Interviewer: The target is a GAF domain-containing protein from Actinomycetes, with the sequence MIDHDALTSPERLVALAGYDLDSPELRSDLDALCARVAADLEVPISLVTLVLDSAQMNLGQRGIDGTWVSAVGGTPVEWSFCAHSVGNGRPYVVDDMSADPEQRDNPLVRVDGVAAYAGVPLVTGAGHVLGNACVVDVQPHAFSVAELARLEAAAAEALALLEAHRVA

The starting minibinder is SLFRYLFSKGISEEDAVEVIRRIERGHAEGILSPEESLEDALEKEDLSPEQRRNIEIALEFLRELRSN

Designer: Every structure and binding effect here comes from prediction, so treat each as a plausible estimate rather than a measurement.

Interviewer: What happens when the binder's Arg4 goes to Lys and His27 to Phe?

Designer: The modelled interaction gets weaker, and no reliable binding arrangement emerges. In the starting binder, Arg4 hydrogen-bonds to the backbone of target Leu21, while His27 touches target Trp68 and Trp79 and hydrogen-bonds to Asp112. Phe cannot make that last bond, though either substitution could be responsible.

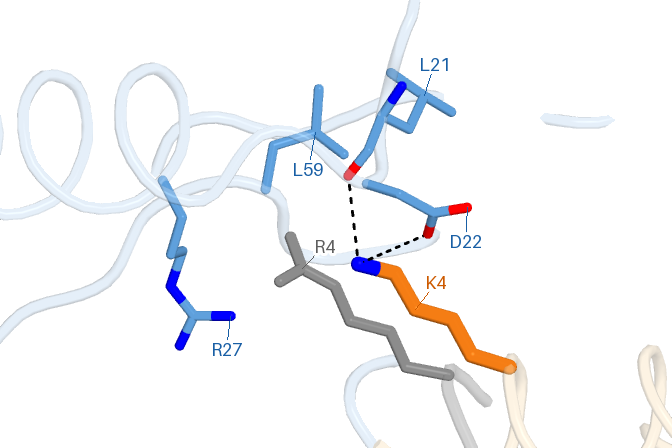
Binder Arg4 to Lys near target Leu21 and Asp22, with the old side chain gray, the new one orange and target residues blue. Here and below, any dashes link polar atoms that lie close in one sampled model; the discussion ignores those that don't recur across predictions.

Interviewer: And Leu2 to Met with Glu13 to Ile?

Designer: The predicted effect is positive, making this variant the current lead. Met2 keeps Leu's backbone hydrogen bond to target Ala71 and its contact with Val72. Glu13, in the binder's second helix, had no consistent partner, whereas Ile reaches target Leu52. That new hydrophobic contact is the likelier explanation.

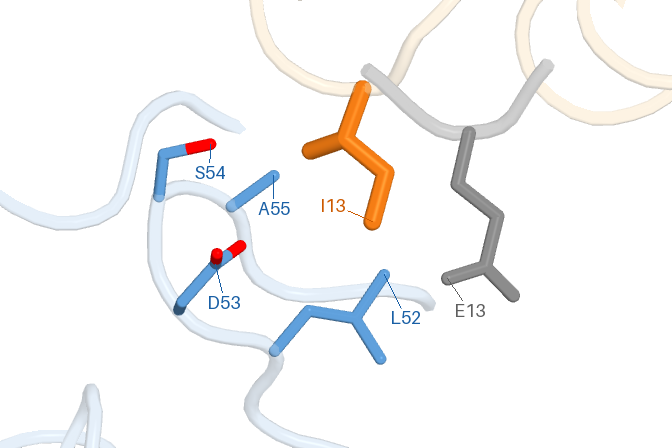
Binder Glu13 to Ile near target Leu52, Asp53, Ser54 and Ala55.

Interviewer: Working from that lead, what about Val17 to His and His27 to Tyr?

Designer: The pair is predicted to be very harmful, leaving the binder's placement uncertain. In the lead, Val17 fits against target Ser54 and Ala55, and His27 lies against target Trp68, Val111 and Asp112, still bonded to the aspartate. Both replacements are larger, so crowding is possible.

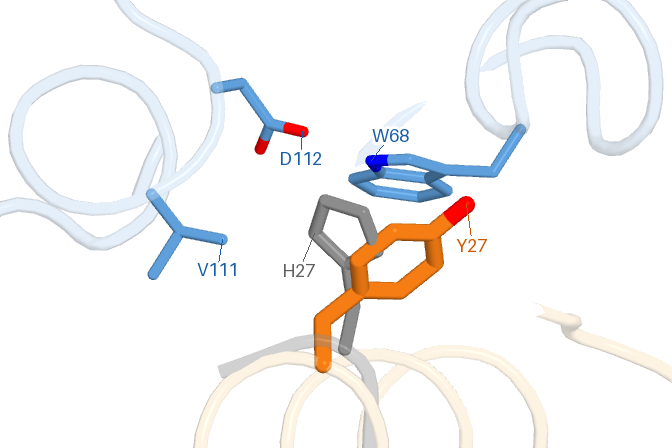
Binder His27 to Tyr, overlaid on the earlier design's pose, with target Trp68, Val111 and Asp112.

Interviewer: How does Ser1 to Arg with Glu24 to Ile fare?

Designer: The modelled interaction gets much weaker, with no dependable docking. Ser1, at the binder's tip, only grazes target Ser70 through Gly73, while Glu24 in the second helix rests against target Trp68 and Trp79. Arg may be too bulky, or the branched Ile may fit the tryptophans poorly.

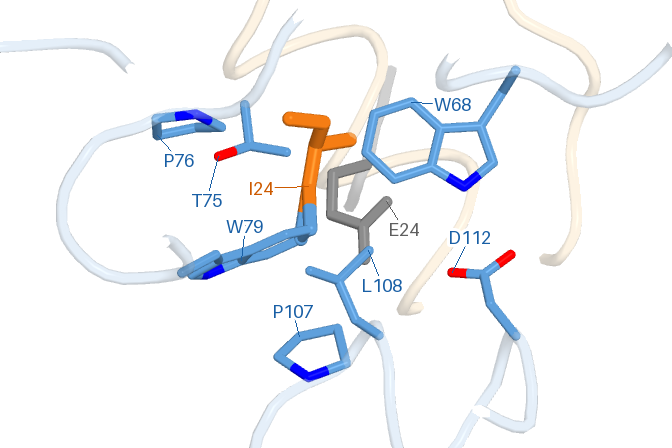
Binder Glu24 to Ile with target residues including Trp68, Pro76 and Trp79.

Interviewer: What about Phe3 to Gln and Ile20 to Val?

Designer: The predicted effect is strongly negative, and the complex becomes uncertain. Phe3, in the binder's first helix, covers target Leu52, Ala55, Met57 and Gly73, and its backbone bonds to Val72. Binder Ile20 meets target Val72, Thr75 and Pro76. A polar Gln and a shorter Val would both offer less to these largely nonpolar surfaces.

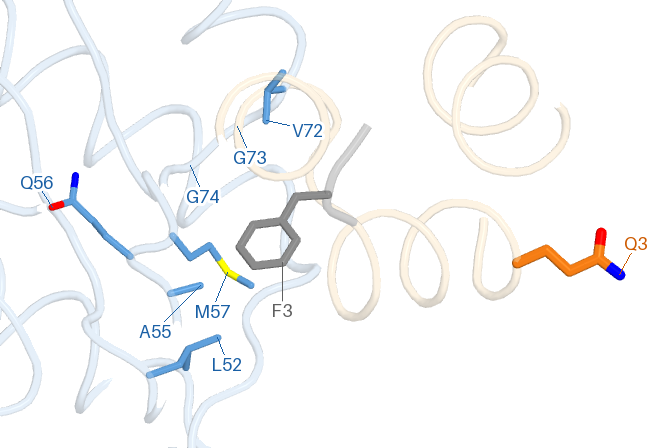
Binder Phe3 to Gln, overlaid on the earlier design's pose, near target Leu52, Ala55, Met57 and Val72.

Interviewer: Suppose Ser1 goes to Phe and Phe3 to Val.

Designer: That is predicted to be very harmful, and no trustworthy pose remains. Val is hydrophobic but probably too small to span target Leu52, Ala55 and Met57 as Phe3 does. A ring at the binder's lightly engaged tip evidently does not compensate, and may itself interfere.

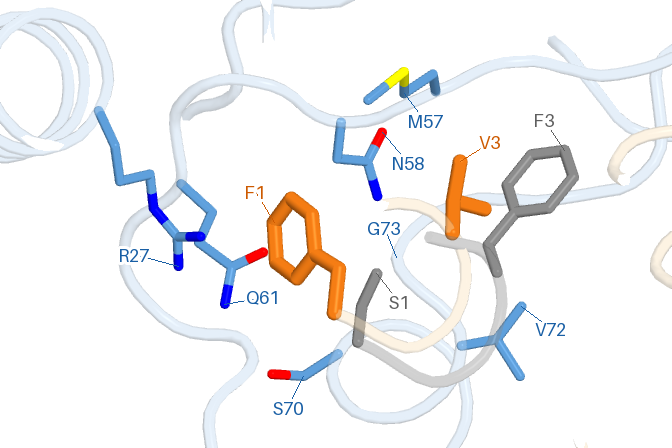
Binder Phe3 to Val and Ser1 to Phe near target Met57, Ser70, Val72 and Gly73.

Interviewer: And Met2 to Tyr with Arg21 to Asp?

Designer: The modelled interaction weakens sharply, and the binder's position is unresolved. The lead's Arg21, in the second helix, lies against target Pro76 and forms a salt bridge with Glu78. Asp would face that glutamate with a like charge. Tyr might also disturb the binder's fit against target Ala71 and Val72.

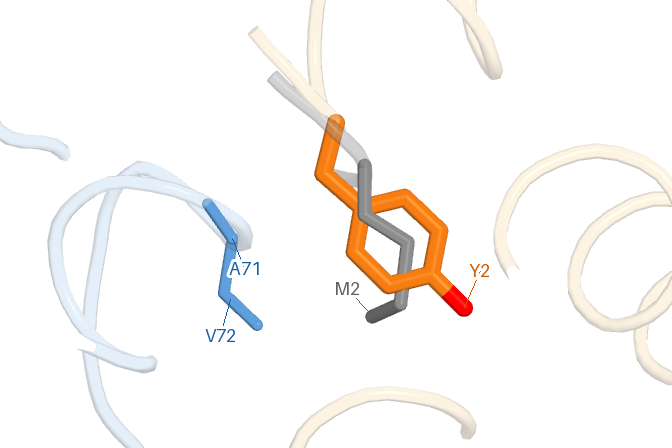
Binder Met2 to Tyr beside target Ala71 and Val72.

Interviewer: What comes of Glu24 to Phe and Asp40 to Glu?

Designer: The modelled interaction gets much stronger, and both substitutions join the current lead. Phe24 keeps the contacts with target Trp68 and Trp79 and adds Thr75, Pro76 and Leu108. A broad aromatic ring plausibly suits this hydrophobic patch better than a carboxylate. Binder position 40 has no stable target contact before or after, so Phe probably drives the gain, though it is not tested alone.

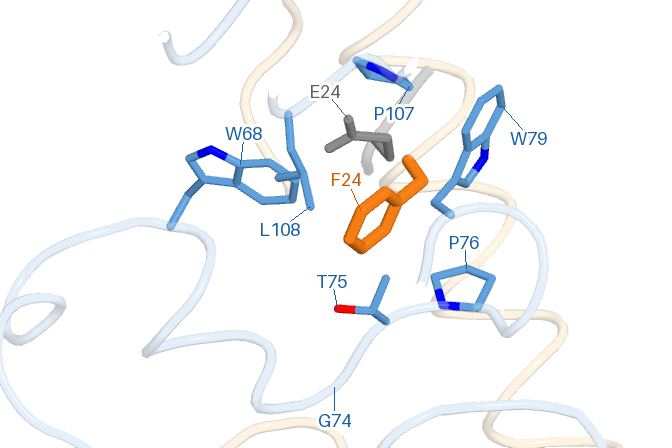
Binder Glu24 to Phe among target Trp68, Thr75, Pro76, Trp79 and Leu108.

Interviewer: How about His27 to Gln and Ala28 to Gly?

Designer: Together they have a large negative predicted effect. Gln27 still touches target Trp68 but loses Val111 and the hydrogen bond to Asp112. Gly28 keeps Ala's backbone bond to target Arg110 but has no methyl group to meet Pro107. Farther away, binder Arg4 lets go of target Leu21 and sits near the like charge of target Arg27.

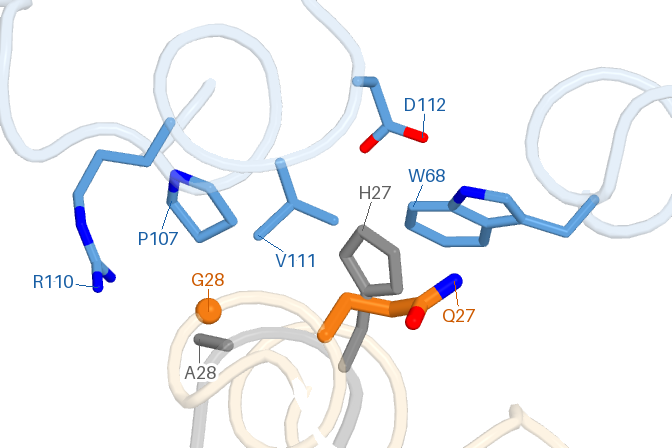
Binder His27 to Gln and Ala28 to Gly near target Trp68, Pro107, Arg110, Val111 and Asp112.

Interviewer: What if Arg4 goes to Lys and Phe24 to Met?

Designer: This variant is predicted to be harmful. Lys4 retains the backbone bond to target Leu21 but loses Arg's packing against it and the salt bridge with Asp22. Met24 still reaches target Trp68, Pro76 and Trp79, yet misses Thr75 and Leu108. Each replacement seems to do only part of the job.

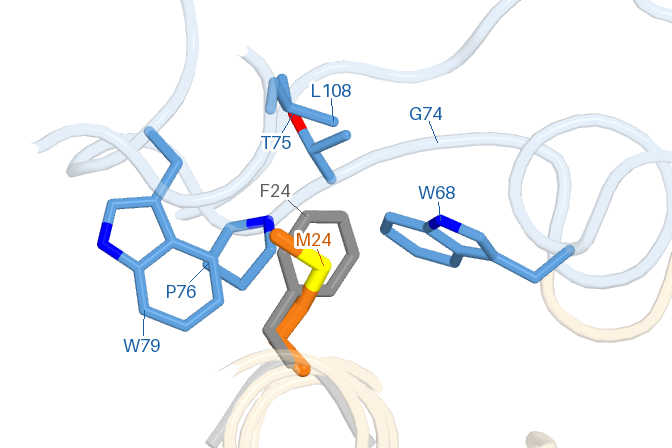
Binder Phe24 to Met with target Trp68, Thr75, Pro76, Trp79 and Leu108.

Interviewer: And Met2 to Phe with Phe3 to Leu?

Designer: The modelled interaction gets far weaker, without a convincing bound arrangement. These binder residues normally form backbone bonds to target Ala71 and Val72. Moving the ring one position earlier may upset that pairing, and Leu may cover less of the target surface around Ala55 and Met57.

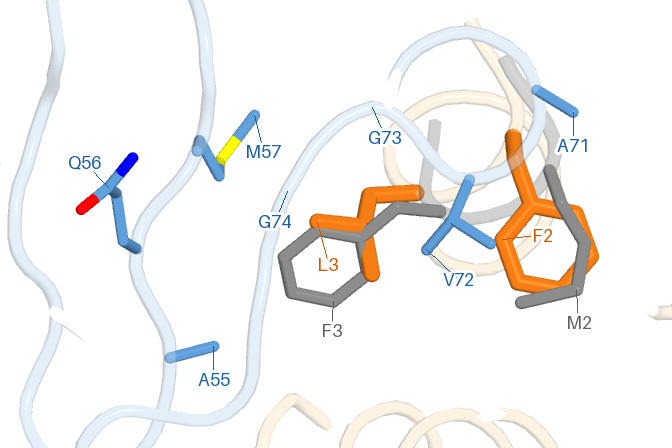
Binder Phe3 to Leu and Met2 to Phe near target Ala55, Met57, Ala71 and Val72.

Interviewer: What about Arg21 to Lys and Ala28 to Leu?

Designer: The predicted effect is heavily negative. Lys21 only brushes target Glu78, losing the salt bridge and the Pro76 contact. Leu28 keeps target Pro107 and gains Trp79, but the backbone bond to Arg110 disappears. Binder Phe3 and Phe24 also lose target Leu52 and Leu108, respectively, suggesting that the binder shifts.

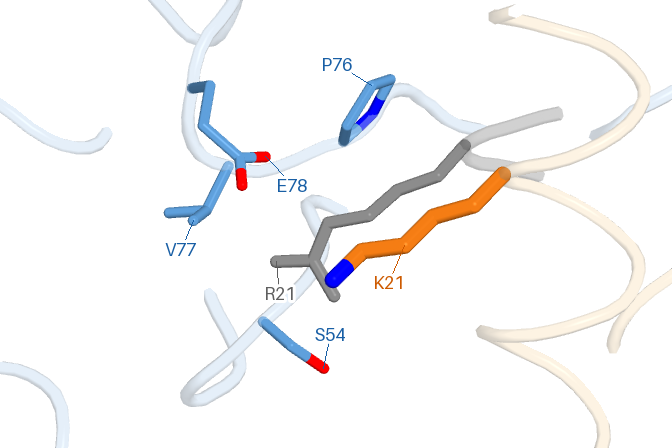
Binder Arg21 to Lys near target Pro76 and Glu78.

Interviewer: How does Ile13 to Val with Arg21 to Ser compare?

Designer: The modelled interaction is weaker than the lead's. Val13 still touches target Leu52, but Ser21 is too short for the Glu78 salt bridge and just skims Pro76. Binder Phe3 also gains packing against target Val72 while losing Leu52 and Met57. The missing charge pair is a likely contributor.

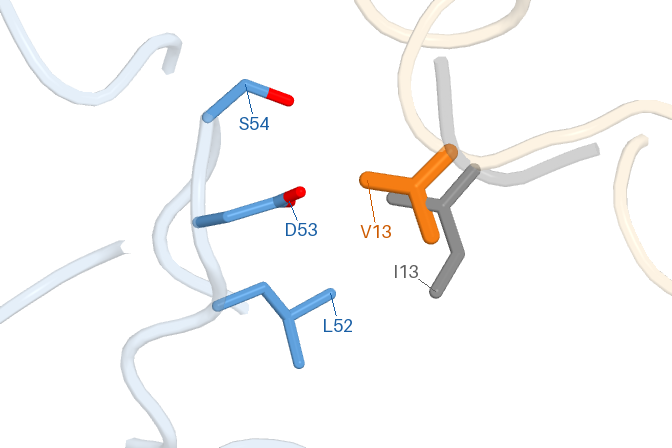
Binder Ile13 to Val beside target Leu52, Asp53 and Ser54.

Interviewer: And Arg21 to Lys with Phe24 to Ile?

Designer: They are predicted to be very harmful. This time Lys21 keeps the salt bridge to target Glu78 and the Pro76 contact. Ile24, however, misses target Thr75 and Leu108, and binder Ile23 and Pro34 come away from target Trp68. Preserving the charge pair is apparently not enough when the surrounding packing thins.

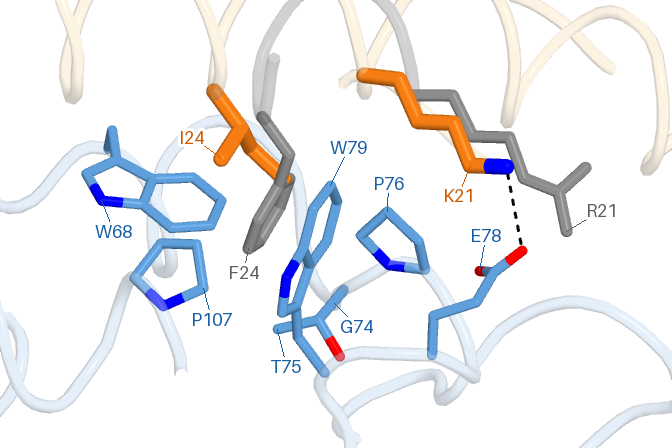
Binder Phe24 to Ile and Arg21 to Lys near target Trp68, Pro76, Glu78 and Trp79.

Interviewer: What happens with Met2 to Leu and Phe7 to Leu?

Designer: The pair is predicted to be helpful and becomes the current lead. Leu2 restores the starting residue, with the same contacts to target Ala71 and Val72. Leu7, in the first helix, only grazes target Met57, which Phe lay firmly against, and binder Phe3 loses target Gly74. The contacts do not explain this gain.

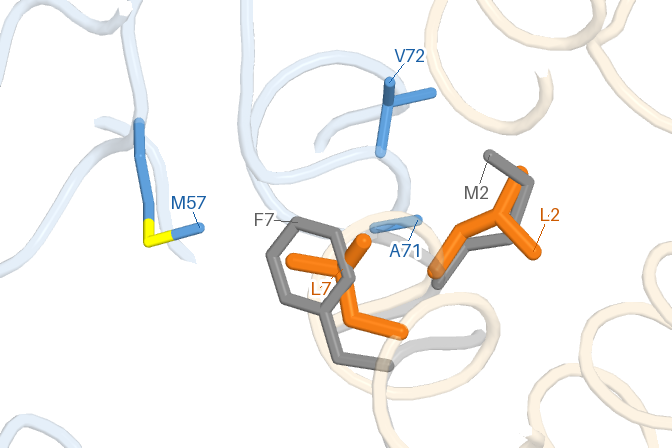
Binder Met2 to Leu and Phe7 to Leu with target Met57, Ala71 and Val72.

Interviewer: What about Ile20 to Val and Phe24 to Leu?

Designer: The modelled interaction gets much weaker, and the docking is no longer credible. In the lead these residues sit one helical turn apart and share target Pro76, with Ile20 also against Val72 and Phe24 against both tryptophans. Shrinking both probably leaves that surface poorly filled.

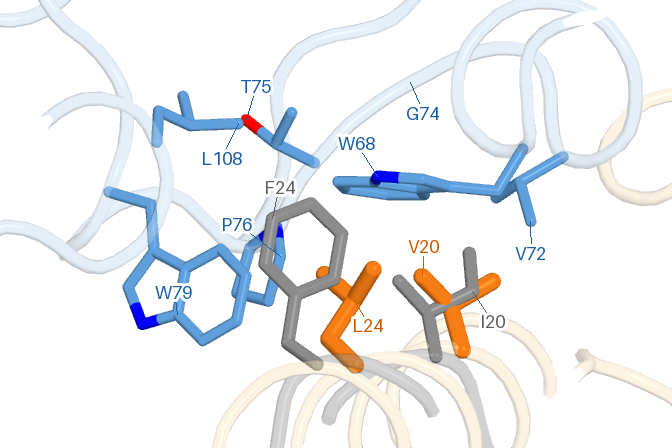
Binder Phe24 to Leu and Ile20 to Val near target Trp68, Val72, Pro76 and Trp79.

Interviewer: And Val17 to Asp with Phe24 to Gln?

Designer: The predicted effect is severely negative, with no well-defined complex. Asp puts a charge where Val met target Ser54 and Ala55, and Gln puts an amide where Phe met target Trp68, Trp79 and Leu108. Burying either polar group without a partner would be costly.

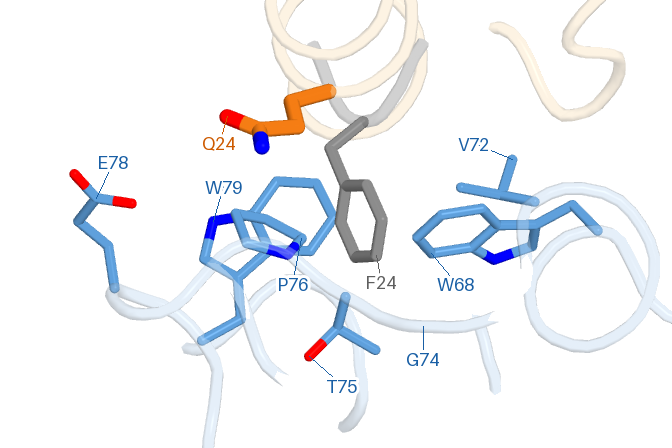
Binder Phe24 to Gln near target Trp68, Thr75, Pro76 and Trp79.

Interviewer: Which design comes out best overall?

Designer: The one carrying Phe7 to Leu, Glu13 to Ile, Glu24 to Phe and Asp40 to Glu. Its modelled interaction is much stronger than the starting binder's, and its interface is predicted with confidence. Its sequence is SLFRYLLSKGISIEDAVEVIRRIFRGHAEGILSPEESLEEALEKEDLSPEQRRNIEIALEFLRELRSN

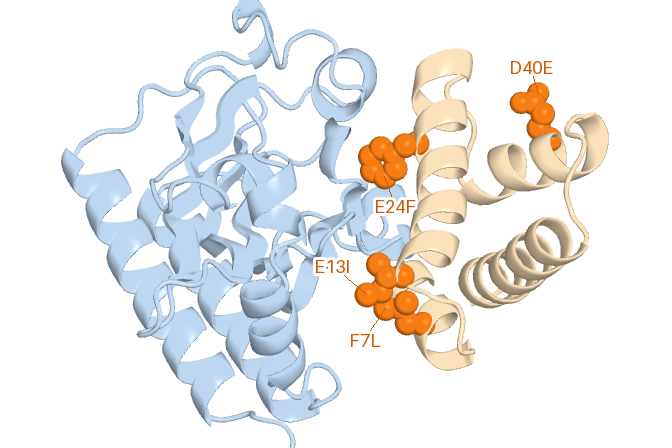
The final complex, with the target pale blue, the binder pale orange and side chains that differ from the start as orange spheres.

Interviewer: So what does this target want from a binder?

Designer: The predictions favor aromatic rings at binder positions 24 and 3: one against target Trp68, Pro76, Trp79 and Leu108, the other across target Leu52, Ala55 and Met57. Around them they favor aliphatic side chains, with Ile13 at target Leu52, Val17 at Ala55, and Leu2 and Ile20 at Val72.

The favored polar links run from binder Arg4 to target Asp22, Arg21 to Glu78 and His27 to Asp112. Backbone bonds join binder positions 2, 3 and 28 to target Ala71, Val72 and Arg110, with a small Ala preferred at 28.

They disfavor replacing either ring with smaller or polar side chains, putting bulky residues at binder position 1 or rings at 2, and swapping out the two arginines or the histidine. Since substitutions always come in pairs here, each single-position preference remains an inference.